User: What chemical problem does this site on the transcription elongation factor GreA pose for a binder?

Reply: It mixes nonpolar side chains, including exposed prolines and aromatic rings, with acidic ones. A binder has to cover the greasy parts while leaving the carboxylates either water or a polar partner. Everything said here about structures and binding comes from computed predictions, not measurements.

User: The target sequence is: MEKTFPMTQEGLDKLKLELENLKLVKRPEVIDRIKVARSYGDLSENSEYEAAKDEQAFIEGRISTVETMIRYAEIVDNAKIAKDEVALGKNVTFVEVGETDEESYQIVGTAEADPFSGKISNESPIARVLIGKKVGDIVNVPLPVGEMTVKIVKVD

The starting design, a 79-residue minibinder, is: GRRRIIFEVPEEKLNNAEAALEVAEEMGKPLEVTMRADKGRIILEVVFEAESDEVSPEERELLRKAAIYGLDGKVESDN

Folding the sequences together gives this model.
Amino acid sequence: MEKTFPMTQEGLDKLKLELENLKLVKRPEVIDRIKVARSYGDLSENSEYEAAKDEQAFIEGRISTVETMIRYAEIVDNAKIAKDEVALGKNVTFVEVGETDEESYQIVGTAEADPFSGKISNESPIARVLIGKKVGDIVNVPLPVGEMTVKIVKVD
Amino acid sequence: GRRRIIFEVPEEKLNNAEAALEVAEEMGKPLEVTMRADKGRIILEVVFEAESDEVSPEERELLRKAAIYGLDGKVESDN
């Protein structure tokens, strides 16, 4: 059974745009950076050449990953889900009961998760209890010790 | 005594572990914060001074953020 990557159509479209940018902009840019770095003499001691090669490896790796996610994408249709209902692909804003600081995250498939960019996996402890809930709902999130109670403030 | 909060995650969740590491380091309270690779897993260990059997606000905040970031944690106490 081949692994699939659940996402919305909007998520797939964004990946396609990223892949296009990687192939048409980033890859040629790093190739040119390598060509320029070669003009600095002995390549074995050229830190600019080594940095450019490291960037090339990163770019090629990202291209491969994004191509895989696009190839095996499984589209989830949110058209029948209420606008205020938490689901894959939506941004959810919540606040812990008793606090005032709101937090917002986009719920994505595990392959796309990146907490530094505000994207959390649909399999995370908080996402598992939030999916299917609506704005105004109060939800308990289990912790290894105790629990966290949150109120859903906004879904978009 | 000491209390340890331990997260063990697959290597593909390195960014998730790094986000939790940043939370732990910004607190300024942990006695020790370490992250290592072991047999295809990432182990993040955060050690706090345990003044009681009750989880401190800092320990709870770390566990709270981990639940958001998708890390399952274990809490262990030294006597």

Each candidate is compared with the parent, the best design up to that point. What does N16->V do in the binder's first helix?

Reply: Predicted binding is improved. Both side chains rest against target P115, but valine's nonpolar surface probably suits a proline ring better than an amide does. Hydrogen bonds also appear elsewhere: binder N15 to the backbone of target A113, binder K65 to target Y105, and the backbone of binder I68 to target S124. This candidate becomes the parent.

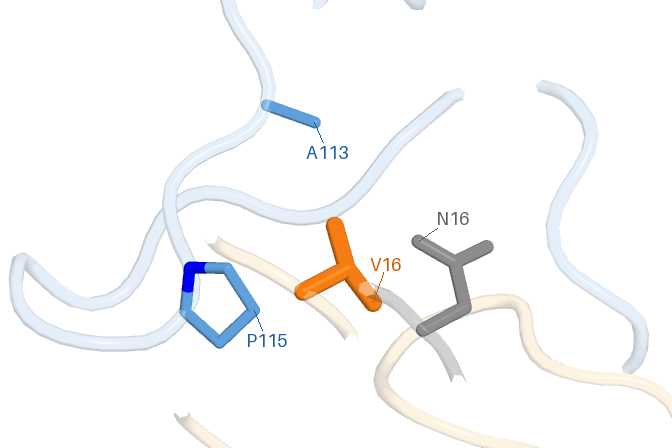
Binder N16->V beside target A113 and P115, with the old side chain gray, the new one orange and target residues blue. Here and below, any dashes link polar atoms that lie close in one sampled model; the description keeps to bonds found in a majority of the models.

User: What about L63->E, in the second helix?

Reply: Predicted affinity decreases. Glutamate still lies against target P144, as leucine does, but the ring offers nothing to compensate its charge, which likely makes it the poorer partner. The parent keeps L63.

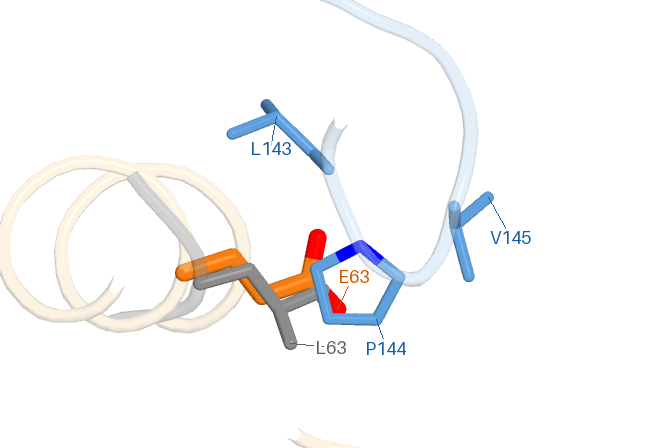
Binder L63->E with target L143, P144 and V145.

User: And A67->E, a turn further along?

Reply: This mutation is predicted to weaken binding. Alanine sits against target P125 and makes a backbone-to-backbone hydrogen bond with target I126. Glutamate keeps P125 and reaches target L143, but that bond disappears, as do the bond from binder I68 to target S124 and the contact of binder V75 with target V145. Binder E22 gains target F116 and binder R64 pairs with target E96, yet the larger, charged side chain seems to spoil a close backbone approach. A67 stays.

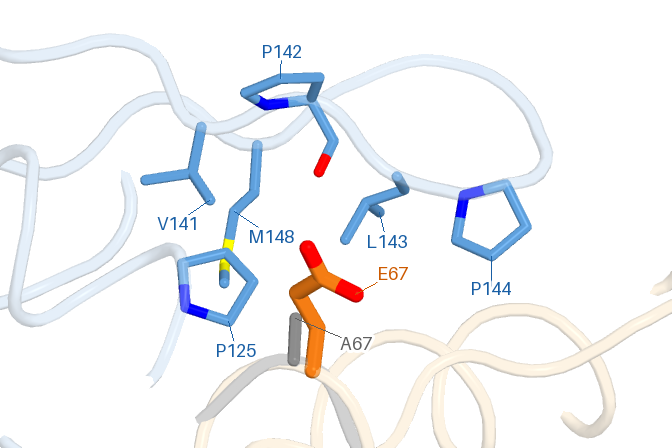
Binder A67->E among target P125, V141, P142, L143, P144 and M148.

User: How do L63->R and R64->E fare together?

Reply: Predicted binding is greatly reduced, and the pair is dropped. In the parent, L63 covers target P144, while R64 forms a salt bridge with target E103 and lies along target M148. The candidate has no reliable modelled placement, so its contacts cannot be read. Charge against the proline and an acid near E103 are both plausible liabilities, but their effects cannot be separated.

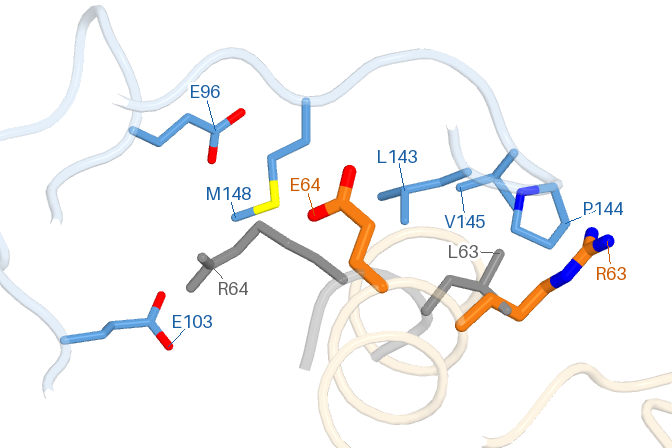
Binder L63->R and R64->E with target E96, E103, L143, P144, V145 and M148.

User: What happens with V55->L, in the loop before the second helix, plus R64->W?

Reply: Predicted affinity falls sharply. Leucine keeps valine's contact with target V145. Tryptophan trades the salt bridge to target E103 for a hydrogen bond and spreads over target F94, I126, V141, L143, M148 and V150. Meanwhile, binder R60 loses its bond to the backbone of target E147, and binder L63 and A67 come off target P144 and P125. The bulky ring may be wedging its neighbors away, though V55->L could contribute. Neither is kept.

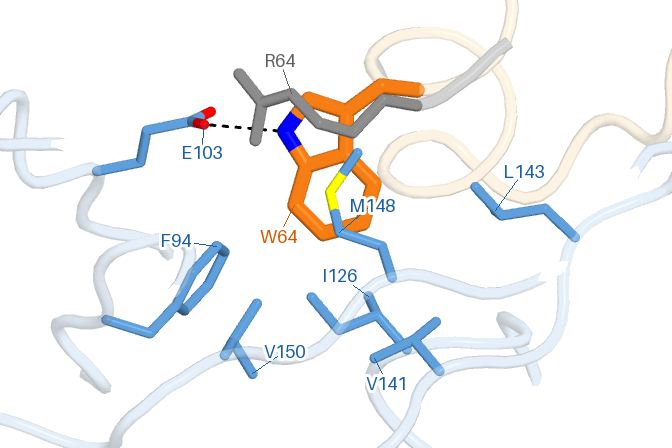
Binder R64->W among target F94, E103, I126, V141, L143, M148 and V150.

User: What does Y69->G do at the far end of that helix?

Reply: It is predicted to destabilize the complex severely. Tyrosine lies against target P115, whereas with glycine the binder's position is too uncertain to describe. Glycine removes the ring and makes the backbone more flexible, and either could matter. Y69 remains.

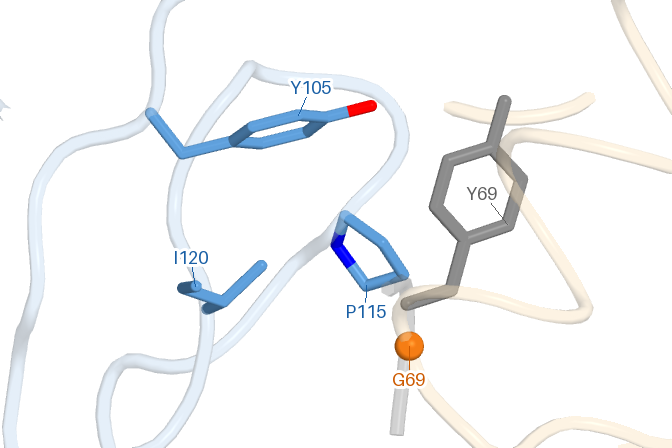
Binder Y69->G with target Y105, P115 and I120.

User: And R60->Y, early in the same helix?

Reply: Predicted binding is essentially unchanged. Arginine makes a salt bridge with target E96 and a hydrogen bond to the backbone of target E147. Tyrosine instead hydrogen-bonds to E96 and rests against both it and target L143, while binder I68 loses touch with target M148. This looks like an even trade, suggesting that positive charge is dispensable here. The parent retains R60.

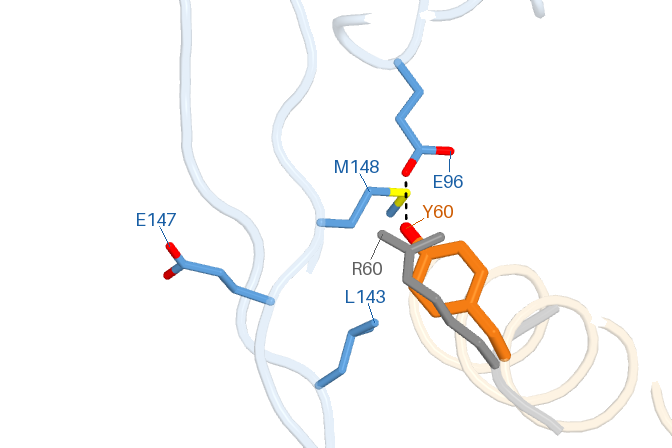
Binder R60->Y with target E96, L143, E147 and M148.

User: What about R64->P on its own?

Reply: Predicted affinity decreases steeply. Proline still touches target M148, but the salt bridge to target E103 is gone. Binder R60 also loses its bond to target E147, although binder E22 picks up target F116. Proline lacks the backbone NH that a helix needs, so distortion may add to the cost of losing the charge. R64 stays.

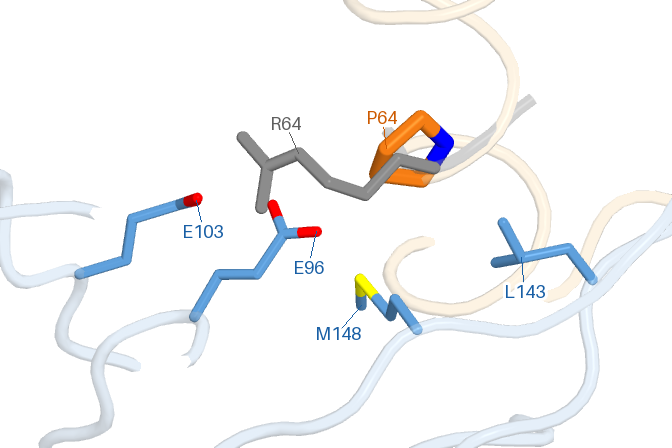
Binder R64->P with target E96, E103, L143 and M148.

User: How does R60->S compare with the parent?

Reply: It is predicted to weaken binding greatly and is discarded. Serine makes no lasting contact in place of arginine's links to target E96 and E147. The backbone bonds from binder A67 and I68 to target I126 and S124 vanish, and binder V75 leaves target V145, despite new contacts from binder E22 to target F116 and binder L63 to V145. Since tyrosine is tolerated, this position apparently needs enough length to reach the target.

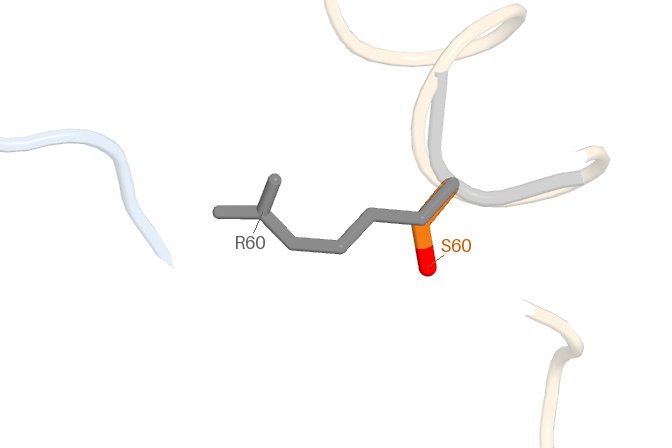
Binder R60->S, with the old binder laid onto the new pose and no target residue near enough to draw.

User: What comes of combining R64->N with A67->T?

Reply: Predicted binding is drastically reduced, and no dependable pose emerges. Asparagine is shorter than arginine and cannot form its salt bridge with target E103. Threonine adds a branch where alanine nestles against target P125 and bonds to the I126 backbone. Either could be responsible, and the parent stands.

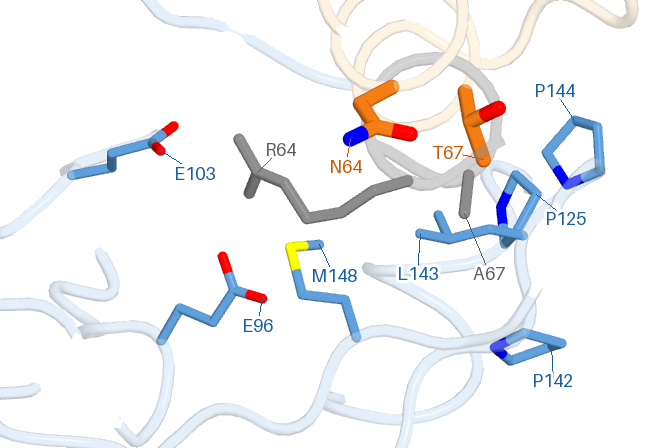
Binder R64->N and A67->T with target E96, E103, P125, P142, L143, P144 and M148.

User: What about G73->A and K74->E, in the binder's fourth strand?

Reply: Together they are predicted to destabilize the complex, so neither carries forward. Position 73 only grazes target P144 as glycine or alanine, and position 74 has no persistent partner either way. The contacts do not explain the loss.

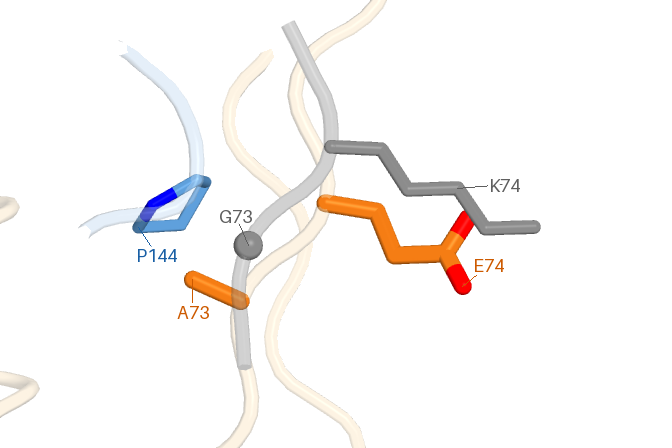
Binder G73->A and K74->E near target P144.

User: And E8->S, in the first strand, together with R60->Y?

Reply: Predicted affinity increases, making this the new parent. Tyrosine again replaces arginine's links to target E96 and E147 with a hydrogen bond to E96 and packing on E96 and target L143. Binder Y69 gains target Y105, while binder I68 loses target M148. Because R60->Y alone is neutral, E8->S appears to make the difference, at least alongside tyrosine. Neither residue at position 8 holds a target contact, so the reason is unclear, though shedding negative charge might help against an acidic surface.

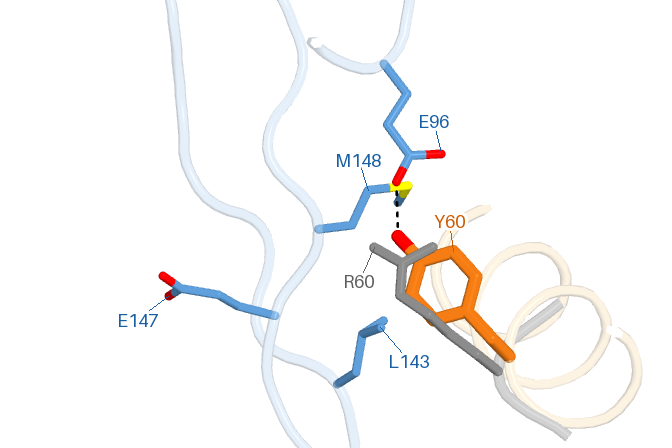
Binder R60->Y, from the candidate that also carries E8->S, with target E96, L143, E147 and M148.

User: What do A19->W, in the first helix, and Y69->L do?

Reply: The pair is predicted to weaken binding substantially and is not kept. Tryptophan touches target P115 and F116, just as alanine does. Leucine retains tyrosine's contact with P115 but not with target Y105. Binder E18 also leaves F116, and binder K65 loses its hydrogen bond to Y105. Crowding at position 19, loss of the aromatic ring at 69, or both could be the cause.

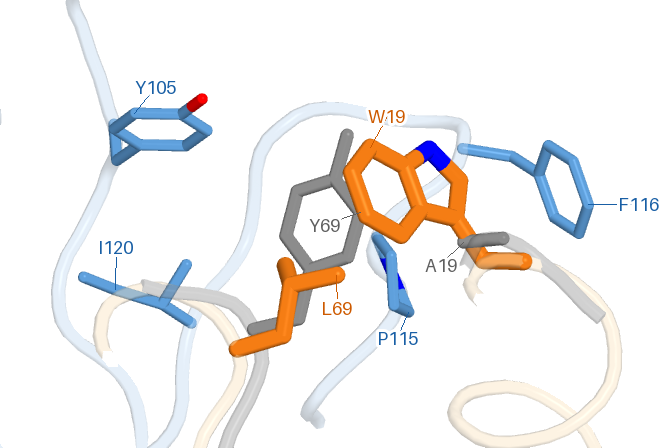
Binder A19->W and Y69->L with target Y105, P115, F116 and I120.

User: How about E12->D, in the loop before the first helix?

Reply: Predicted affinity stays about level. Glutamate has no regular partner, and aspartate merely brushes target T65. Binder K13 gains hydrogen bonds to the backbones of target T110 and A111, without an evident net benefit. The parent keeps E12.

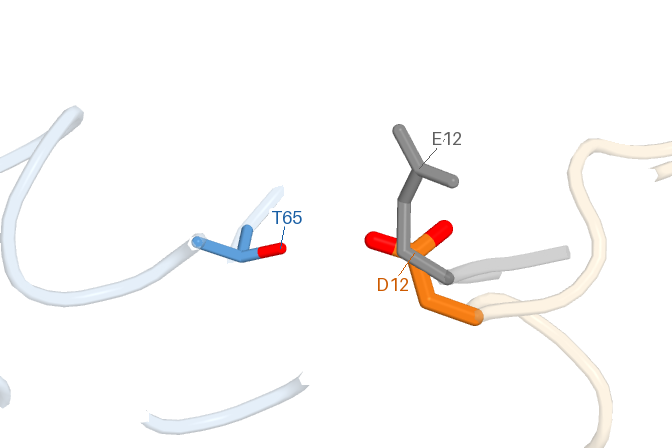
Binder E12->D near target T65.

User: And K13->Q in that loop, with T34->V in the second strand?

Reply: Predicted binding is about the same, and the parent stays. Lysine lies against target T110, which glutamine only skims, while position 34 makes no sustained contact before or after. The T110 contact therefore seems to matter little.

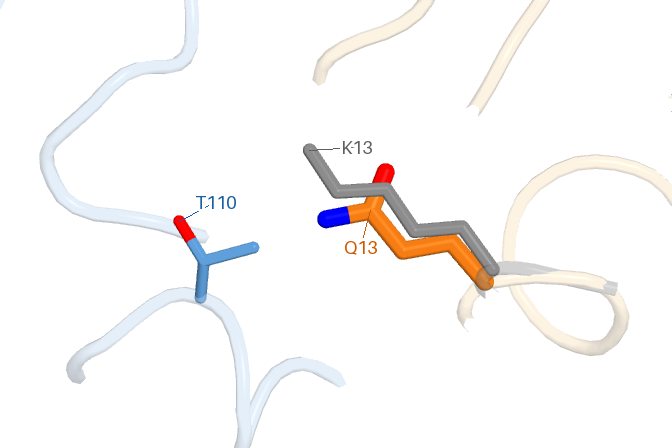
Binder K13->Q beside target T110.

User: What about I6->T and V33->I, in the first and second strands?

Reply: They leave predicted affinity effectively unchanged and are not adopted. Neither position engages the target with its old or new side chain. Binder K13 gains a hydrogen bond to the backbone of target T110, again with no clear advantage.

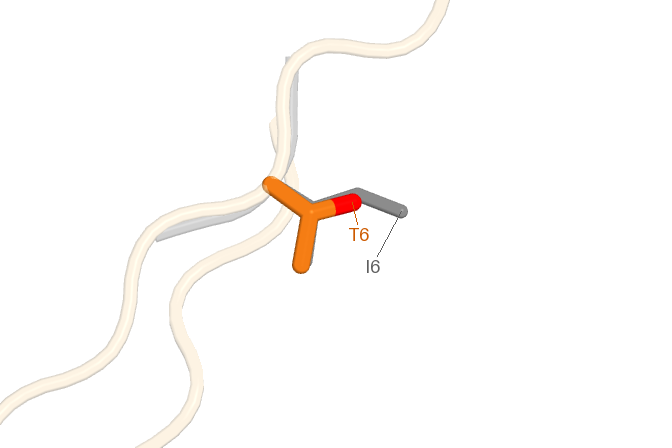
Binder I6->T, with no target residue close enough to be shown.

User: What happens with K13->M and A19->E?

Reply: Predicted binding is reduced. Methionine preserves lysine's contact with target T110. Glutamate stays on target F116 and hydrogen-bonds to its backbone, but gives up alanine's contact with target P115 and brings negative charge near target D114. Binder E12 gains a salt bridge with target K3, and binder V16 and V23 reach target A113 and F116. However, binder E18, K65 and I68 lose their links to target F116, Y105 and S124, respectively. Repulsion from D114 is a reasonable suspect, though the mutations are not separated. Neither is retained.

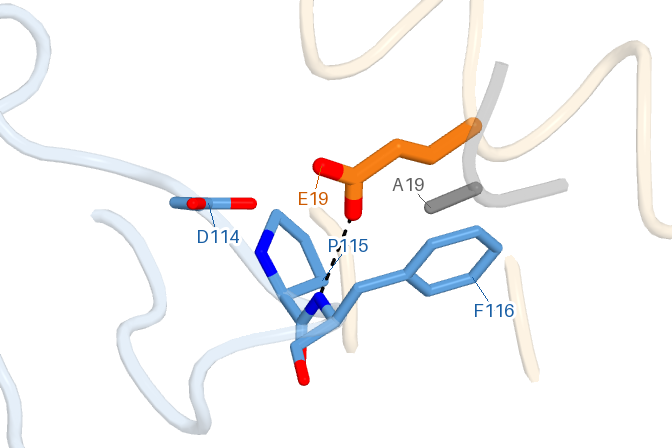
Binder A19->E with target D114, P115 and F116.

User: Which design comes out best overall?

Reply: The one carrying E8->S, N16->V and R60->Y. Its predicted binding is greatly improved over the start, and its interface is modelled with confidence.

Its sequence is: GRRRIIFSVPEEKLNVAEAALEVAEEMGKPLEVTMRADKGRIILEVVFEAESDEVSPEEYELLRKAAIYGLDGKVESDN

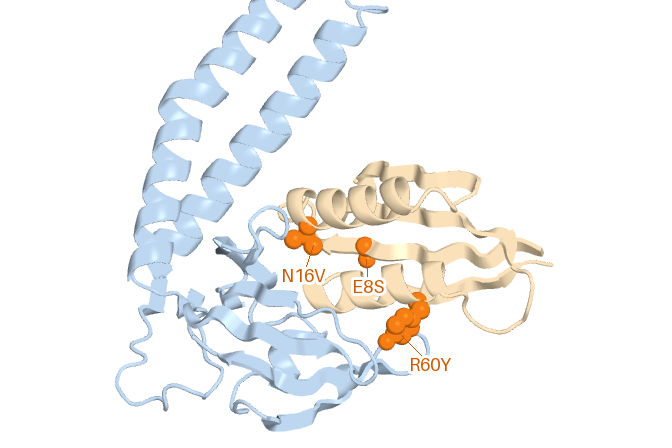
The whole final complex, with the target pale blue, the binder pale orange and side chains that differ from the start as orange spheres.

User: So what does this target want from a binder?

Reply: The predictions favor an interface carried by the binder's second helix. Position 60 needs a long side chain that can bond to target E96, such as arginine or tyrosine. Position 63 suits a nonpolar residue against target P144. Arginine is preferred at 64, facing target E103 and M148, although only proline is tested there alone. Alanine at 67 allows a close backbone approach to target I126, and tyrosine at 69 covers target Y105 and P115. Binder K65 pairs with target E103, and binder I68 nestles among target F94, Y105, I120 and I126, but neither is varied.

In the first helix, the predictions favor valine at 16 and, more tentatively, alanine at 19, over the target's P115 and F116 loop. Away from the interface, serine at 8 appears helpful alongside Y60.

They disfavor glutamate at 63 or 67, serine at 60, proline at 64 and glycine at 69. Paired mutations also caution against an acid near target D114 and bulky rings at 19 or 64, where extra size may cost the neighboring residues their contacts.